Mutating a minibinder against a bacterial BrnT family toxin

The target is a BrnT family toxin: MAKARFEWDSKKDQENQRKHGVSFAKAQFAFADPDRVIAEDFSHSSSERRYYCFGWVEGGVMTVRFTYRDDLIRIFGAGYWRKGKETYERERPIHGRTSRKAEGRS

The starting minibinder: NRELLAVLMEALPHVGSLSGEDQAEYRRLFRGLIDPPDIKARQRALLRFVKRHMPDVGFSVDLDAMIAQ

Backbone model:
Amino acid sequence: MAKARFEWDSKKDQENQRKHGVSFAKAQFAFADPDRVIAEDFSHSSSERRYYCFGWVEGGVMTVRFTYRDDLIRIFGAGYWRKGKETYERERPIHGRTSRKAEGRS
Amino acid sequence: NRELLAVLMEALPHVGSLSGEDQAEYRRLFRGLIDPPDIKARQRALLRFVKRHMPDVGFSVDLDAMIAQ
Repeated sequence: MAKARFEWDSKKDQENQRKHGVSFAKAQFAFADPDRVIAEDFSHSSSERRYYCFGWVEGGVMTVRFTYRDDLIRIFGAGYWRKGKETYERERPIHGRTSRKAEGRS
Repeated sequence: NRELLAVLMEALPHVGSLSGEDQAEYRRLFRGLIDPPDIKARQRALLRFVKRHMPDVGFSVDLDAMIAQ
């Protein structure tokens, strides 16, 4: 069966571990969160679309930076950042969907 | 852990088909995959849940072997 597959540059992974204390191997788990939030980074998506995945990993909301390459998810950054946690909490299905669905009844 | 990730990624598309109570339990188990000392017990709990509620998924790993560890 085809499964979500991940790739990354090993030197970027090592740099990320040094700078932010997070490996890309662990960042993969953010994509397994049923409540994950995927958002495009419009400020950095000039020639190649760049995205964030906000997902729960090891007791907190991790922000994962990635691009799509064919059928693969290419991770190029990850960390525990306040803005990503705020986005995750705001966009969780309970908060966002309930508000939107109530409006749709009118 | 490659095996755990594989199970989680393979189960993910099926979580939305569970009842509301079962989805809530899955989320609780998923978030409980936190190290410290009881990580193995939490992993086994999630693996048992997946085995019980997703029996038709052809997982790429042997769930019984993982649970026994």

All structures and binding effects here are inferred by computation rather than observed in experiments.

Q: Binder residues R2 and E3, in helix 1, have no lasting contact with the target. Is there any binding penalty from R2E and E3K?

A: None is predicted, and no bonus either. Neither new side chain engages the target, which probably explains the indifference, though binder L5 picks up target F6. The starting design remains the current lead.

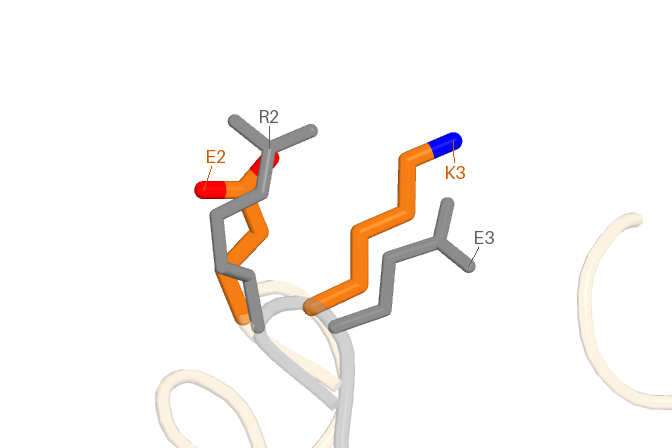
R2E and E3K, with old side chains gray and new ones orange; target residues, blue in close-ups, are too distant to appear here. Each close-up shows one of several predicted models, with close polar atoms joined by dashes; some don't hold up in repeat predictions, and the text doesn't count them.

Q: In helix 1, E10 forms a salt bridge with target K3, and L12 rests against target A32, P34 and R36. In which direction do E10D and L12I push binding?

A: Downward, by prediction, so the lead stands. I12 keeps the same partners, while D10 only grazes target K3. Aspartate may be too short for the bridge, or the branched isoleucine may fit less well.

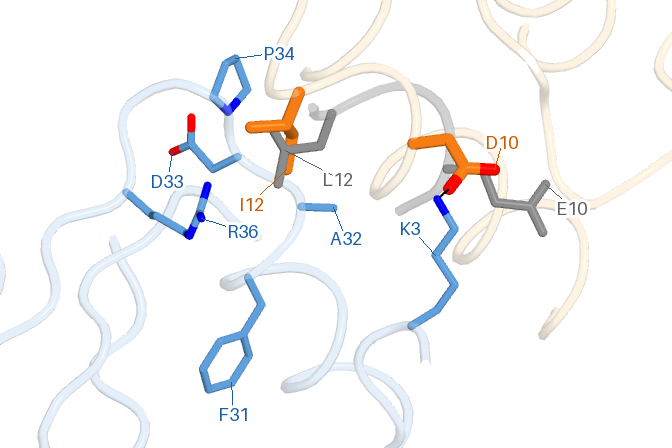
E10D and L12I beside target K3, A32, P34 and R36.

Q: M9 in helix 1 touches target F31 and A32, while L46 in helix 3 has no regular partner on the target. What are M9L and L46Y likely to do to binding?

A: They are predicted to enhance it, and both enter the current lead. L9 meets target F6 and A32, and Y46 stays out of the interface. Binder E10 loses its salt bridge and V15 its contact with target P34, so the contacts offer no clear explanation.

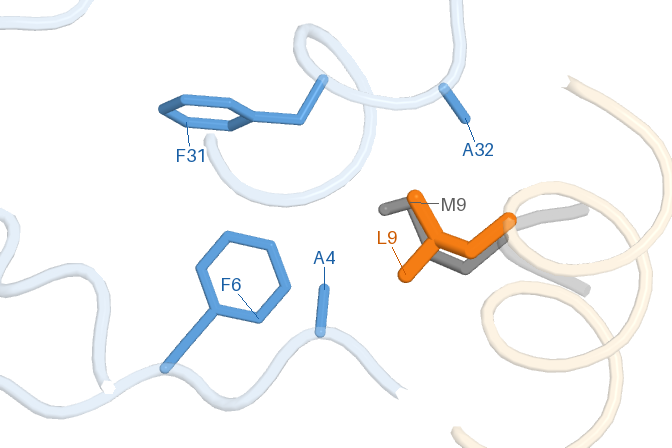
M9L among target A4, F6, F31 and A32.

Q: In helix 2, Y26 leans on target P34, and F30 covers target A32, D33 and P34. Does the Y26N and F30D variant outperform the current lead at binding?

A: No, it is predicted to underperform badly and is dropped. It cannot be placed reliably on the target. Replacing both rings with small polar groups probably strips away packing, and it may put a negative charge near target D33.

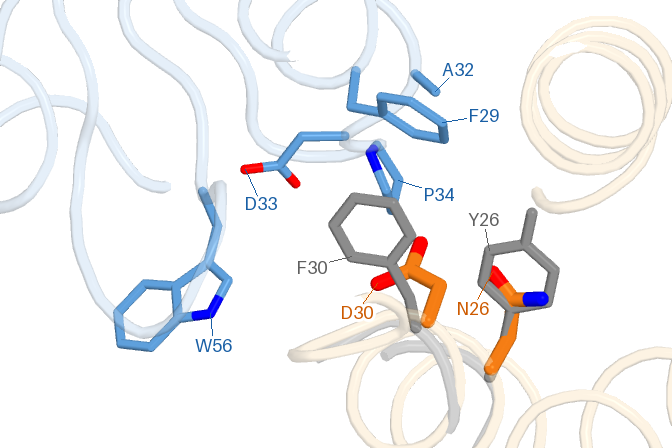
Y26N and F30D laid onto the earlier design's pose, near target A32, D33 and P34.

Q: Also in helix 2, R27 touches target P34 and forms a salt bridge with target D35. Binder R31 lies against target W56, hydrogen bonds to target Y88 and sits near the like-charged target R92. Briefly: R27K with R31I, and binding?

A: The pair impairs modelled binding, so the lead holds. K27 keeps the bridge and I31 still touches target W56, but the hydrogen bond disappears. That loss may outweigh any relief from charge repulsion.

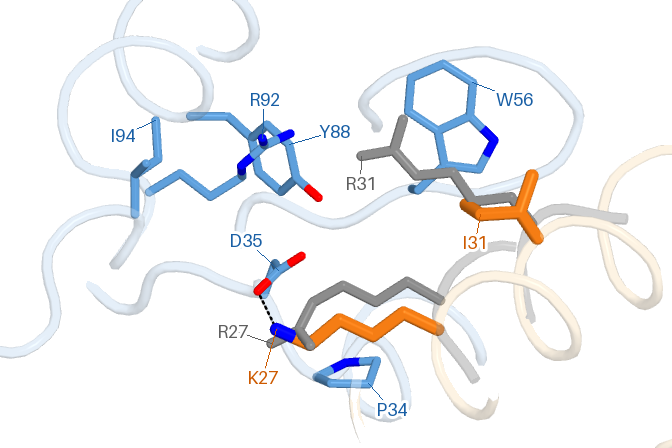
R27K and R31I with target D35, W56, Y88 and R92.

Q: L4 in helix 1 contacts target F29, and binder F30 spans target A32 through P34. Do L4D and F30V bring about stronger binding than the current lead's?

A: No, predicted binding weakens sharply, and neither is kept. No dependable binding arrangement emerges. A charge beside an aromatic ring and a much smaller side chain at position 30 could both undermine hydrophobic packing.

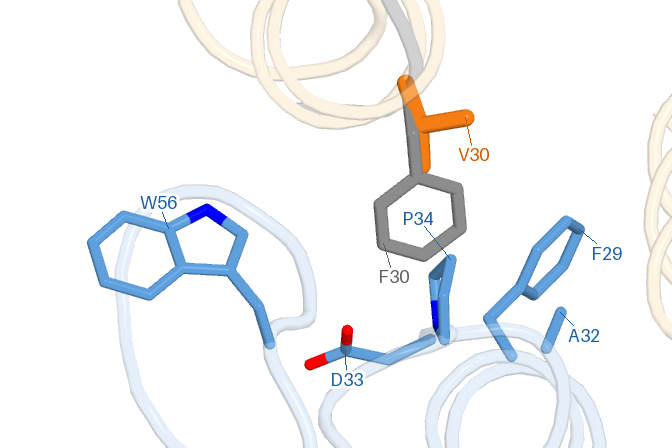
F30V facing target F29, A32, D33, P34 and W56.

Q: L5 in helix 1 sits against target Q28 and F29, while binder R27 pairs with target D35. Is there any binding penalty from L5I and R27M?

A: Yes, a large predicted penalty, leaving the lead unchanged. I5 keeps its partners and binder V15 regains target P34. M27 also touches that proline but cannot form the salt bridge, whose loss is the likeliest cause.

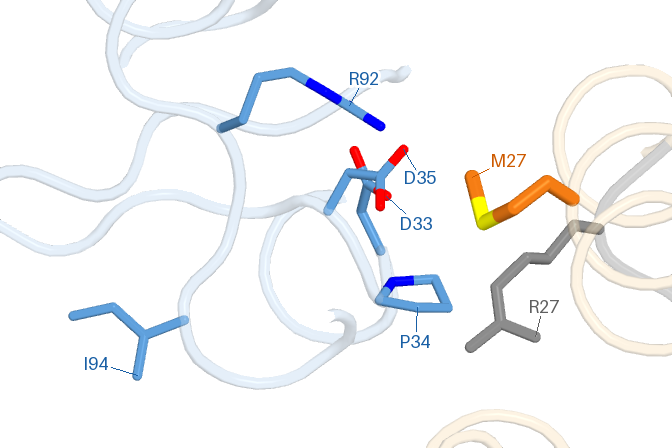
R27M near target D33, P34 and D35.

Q: Binder L4 and L5 share target F29, and L5 also reaches target Q28. In which direction do L4F and L5P push binding?

A: Downward in the prediction, so both are discarded. F4 and P5 still meet target F29, but target Q28 is released and binder R27 slips off target P34. New salt bridges, from binder R31 to target D35 and binder D35 to target K26, apparently fail to compensate. Proline offers less reach and may disturb the helix.

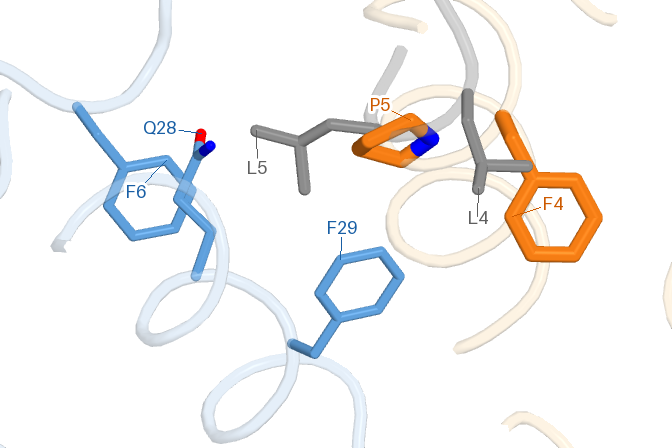
L4F and L5P beside target F6, Q28 and F29.

Q: Binder E3 makes no consistent contact, and L9 touches target F6 and A32. What are E3K and L9V likely to do to binding?

A: The expectation is that they enhance it, and this variant becomes the current lead. Binder K3 stays free, V9 just brushes target A4, and binder L4 and I34 let go of target F29 and E58, respectively. These thinner contacts do not explain the gain.

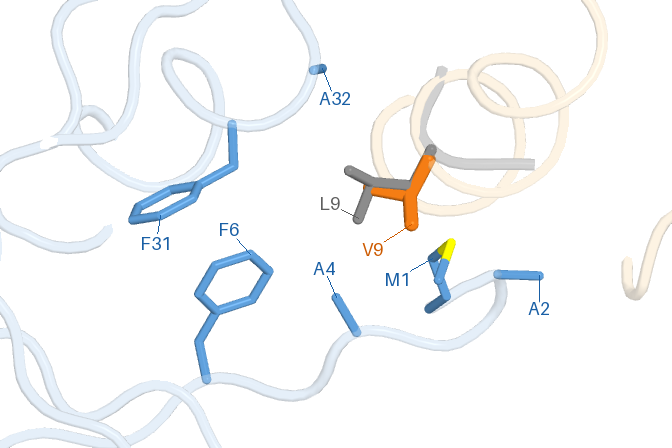
L9V with target A4, F6, F31 and A32.

Q: Binder L5 contacts target Q28 and F29. The binder's own D35, in a loop, touches target E58 and hydrogen bonds to target W56 and the backbone of target G59. Does the L5M and D35T variant outperform the current lead at binding?

A: Yes, it is computed to outperform, and both mutations carry forward. M5 adds target F6, while T35 gives up the hydrogen bonds and hardly reaches target E58. Binder L4, V15 and I34 regain contacts, though F30 loses target P34. Flexible methionine may suit the aromatic patch, but this step cannot separate the two mutations.

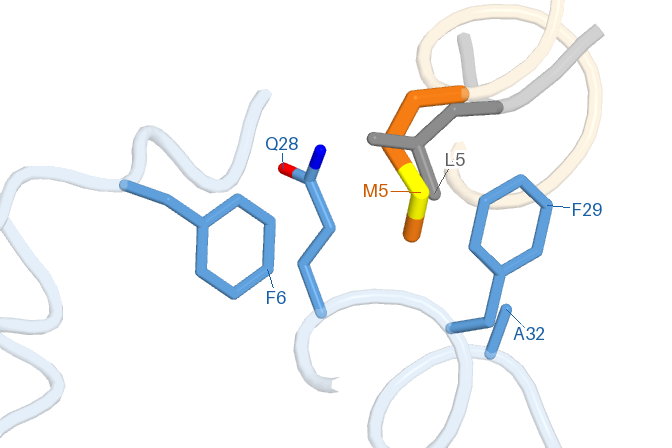
L5M among target F6, Q28, F29 and A32.

Q: Binder Y26 and R27 both rest on target P34, with R27 also bridging to target D35 near target R92. Briefly: Y26F with R27L, and binding?

A: Predicted binding is severely impaired, and the lead stays. The variant's position on the target is uncertain. Leucine cannot pair with aspartate, echoing R27M, although the missing tyrosine hydroxyl could matter too.

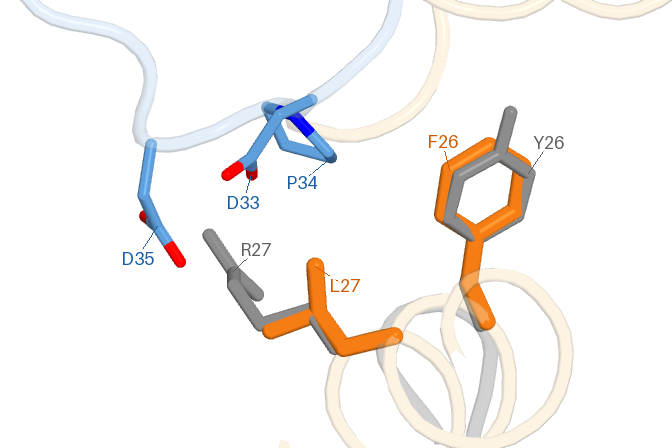
Y26F and R27L superimposed on the earlier design's pose, with target D33, P34 and D35.

Q: L8 in helix 1 lies against target F29 and A32, and binder F30 against target A32 and D33. Do L8V and F30S bring about stronger binding than the current lead's?

A: No, computed binding is far weaker, so they are set aside. There is no trustworthy structure of the complex to inspect. Shrinking both side chains plausibly leaves target A32 poorly covered.

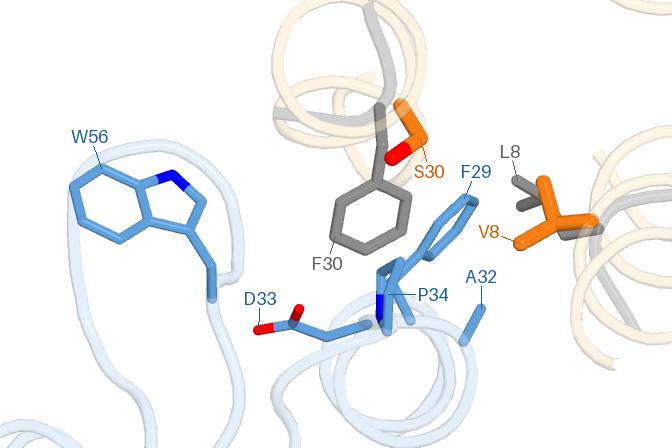
L8V and F30S laid onto the earlier design's pose, around target F29, A32 and D33.

Q: Binder V9 now touches target K3, and I34, in the loop, contacts target F29 and E58. Is there any binding penalty from V9M and I34G?

A: None; the prediction is a bonus, and both join the current lead. M9 settles against target A4 and A32, while G34 scarcely meets target E58. Binder R31 gains a salt bridge with target D35 and a backbone hydrogen bond to target W56. Glycine's flexibility may permit that adjustment, and methionine's reach may also help.

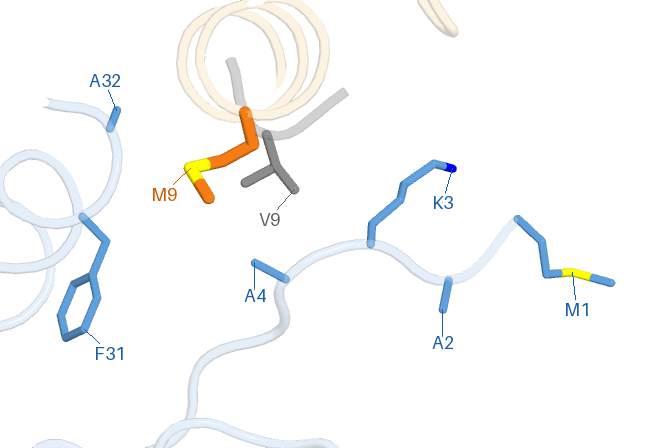
V9M near target K3, A4, F31 and A32.

Q: Binder M9 contacts target A4 and A32, and L12 contacts target A32 and P34. In which direction do M9I and L12Q push binding?

A: Downward, as modelled, so neither is retained. I9 keeps the same partners. Q12 holds target P34 and hydrogen bonds to target R36 but loses target A32, suggesting that a polar bond is a poor trade for hydrophobic packing here.

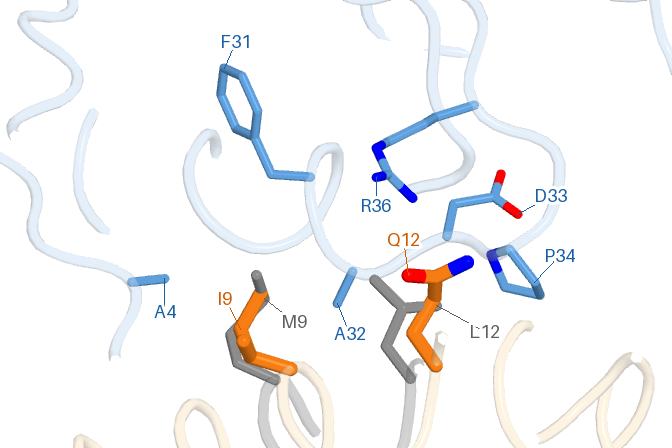
M9I and L12Q with target A4, A32, P34 and R36.

Q: Binder E10 only skims target K3, as G34 does target E58. What are E10Y and G34Y likely to do to binding?

A: They are expected to diminish it, and the lead is unchanged. Y10 lies on target M1 and A2, hydrogen bonding to the latter's backbone, and Y34 reaches target F29 and E58. The added contacts do not account for the decline, though lost loop flexibility might.

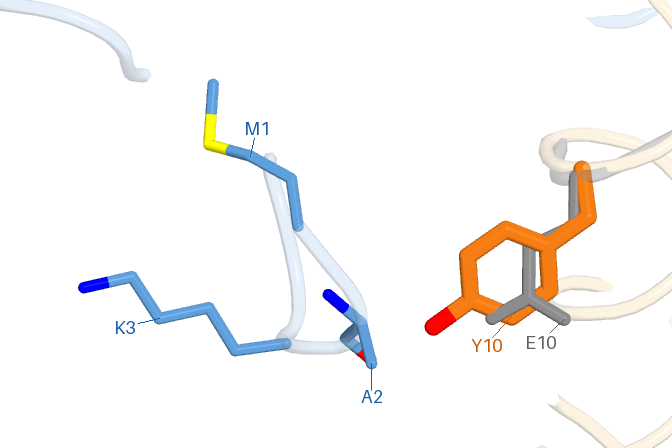
E10Y beside target M1, A2 and K3.

Q: Binder L12 sits on target A32 and P34, while A24 in helix 2 has no stable contact. Does the L12N and A24E variant outperform the current lead at binding?

A: No, it underperforms by a wide predicted margin and is dropped. N12 retains only target P34, and E24 finds no partner. As with glutamine, a polar residue at position 12 uncovers target A32, which probably contributes.

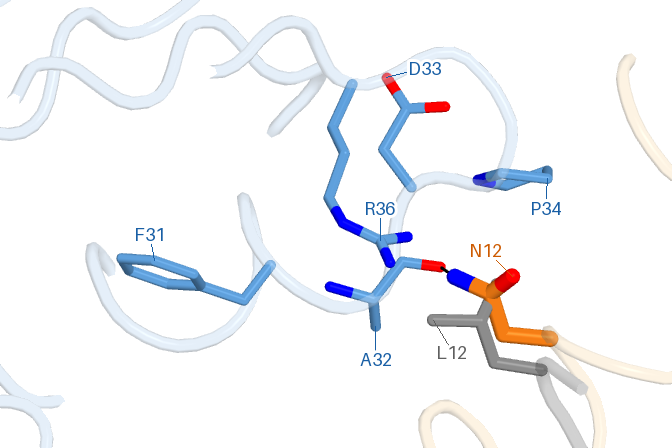
L12N facing target A32, P34 and R36.

The best design overall comes from the V9M and I34G step. It differs from the start by E3K, L5M, I34G, D35T and L46Y, and is predicted to bind far better, with a confidently modelled interface.

Its sequence: NRKLMAVLMEALPHVGSLSGEDQAEYRRLFRGLGTPPDIKARQRAYLRFVKRHMPDVGFSVDLDAMIAQ

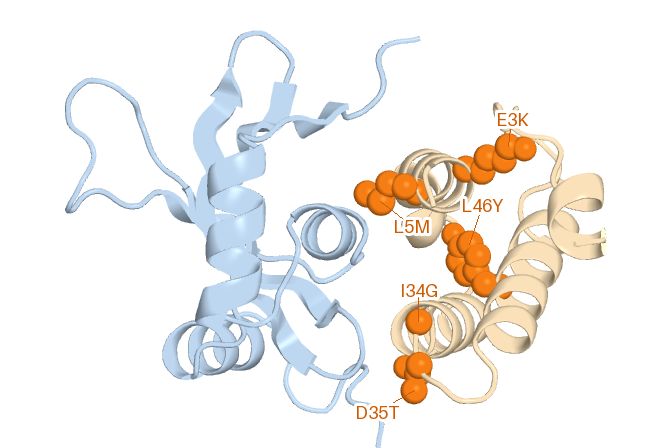
The final complex, with the target pale blue, the binder pale orange and side chains that differ from the start as orange spheres.

So what does this target want? The predictions favor a hydrophobic face on binder helix 1, where L4, M5, L8, M9, L12 and V15 cover a surface built around target F6, F29, A32 and P34. Position 9 looks permissive, since leucine, valine and methionine each appear in an improved variant. On binder helix 2, they favor aromatic Y26 and F30 over target A32 through P34, a positive charge at position 27 for target D35, and R31 to engage target D35, W56 and Y88. Glycine appears to suit binder position 34.

Because the mutations come in pairs, individual roles remain inferences. Still, the predictions argue against shrinking binder F30, removing the charge at position 27, making position 12 polar or placing proline at position 5. Extra contacts alone, as the tyrosines at positions 10 and 34 show, do not ensure better predicted binding.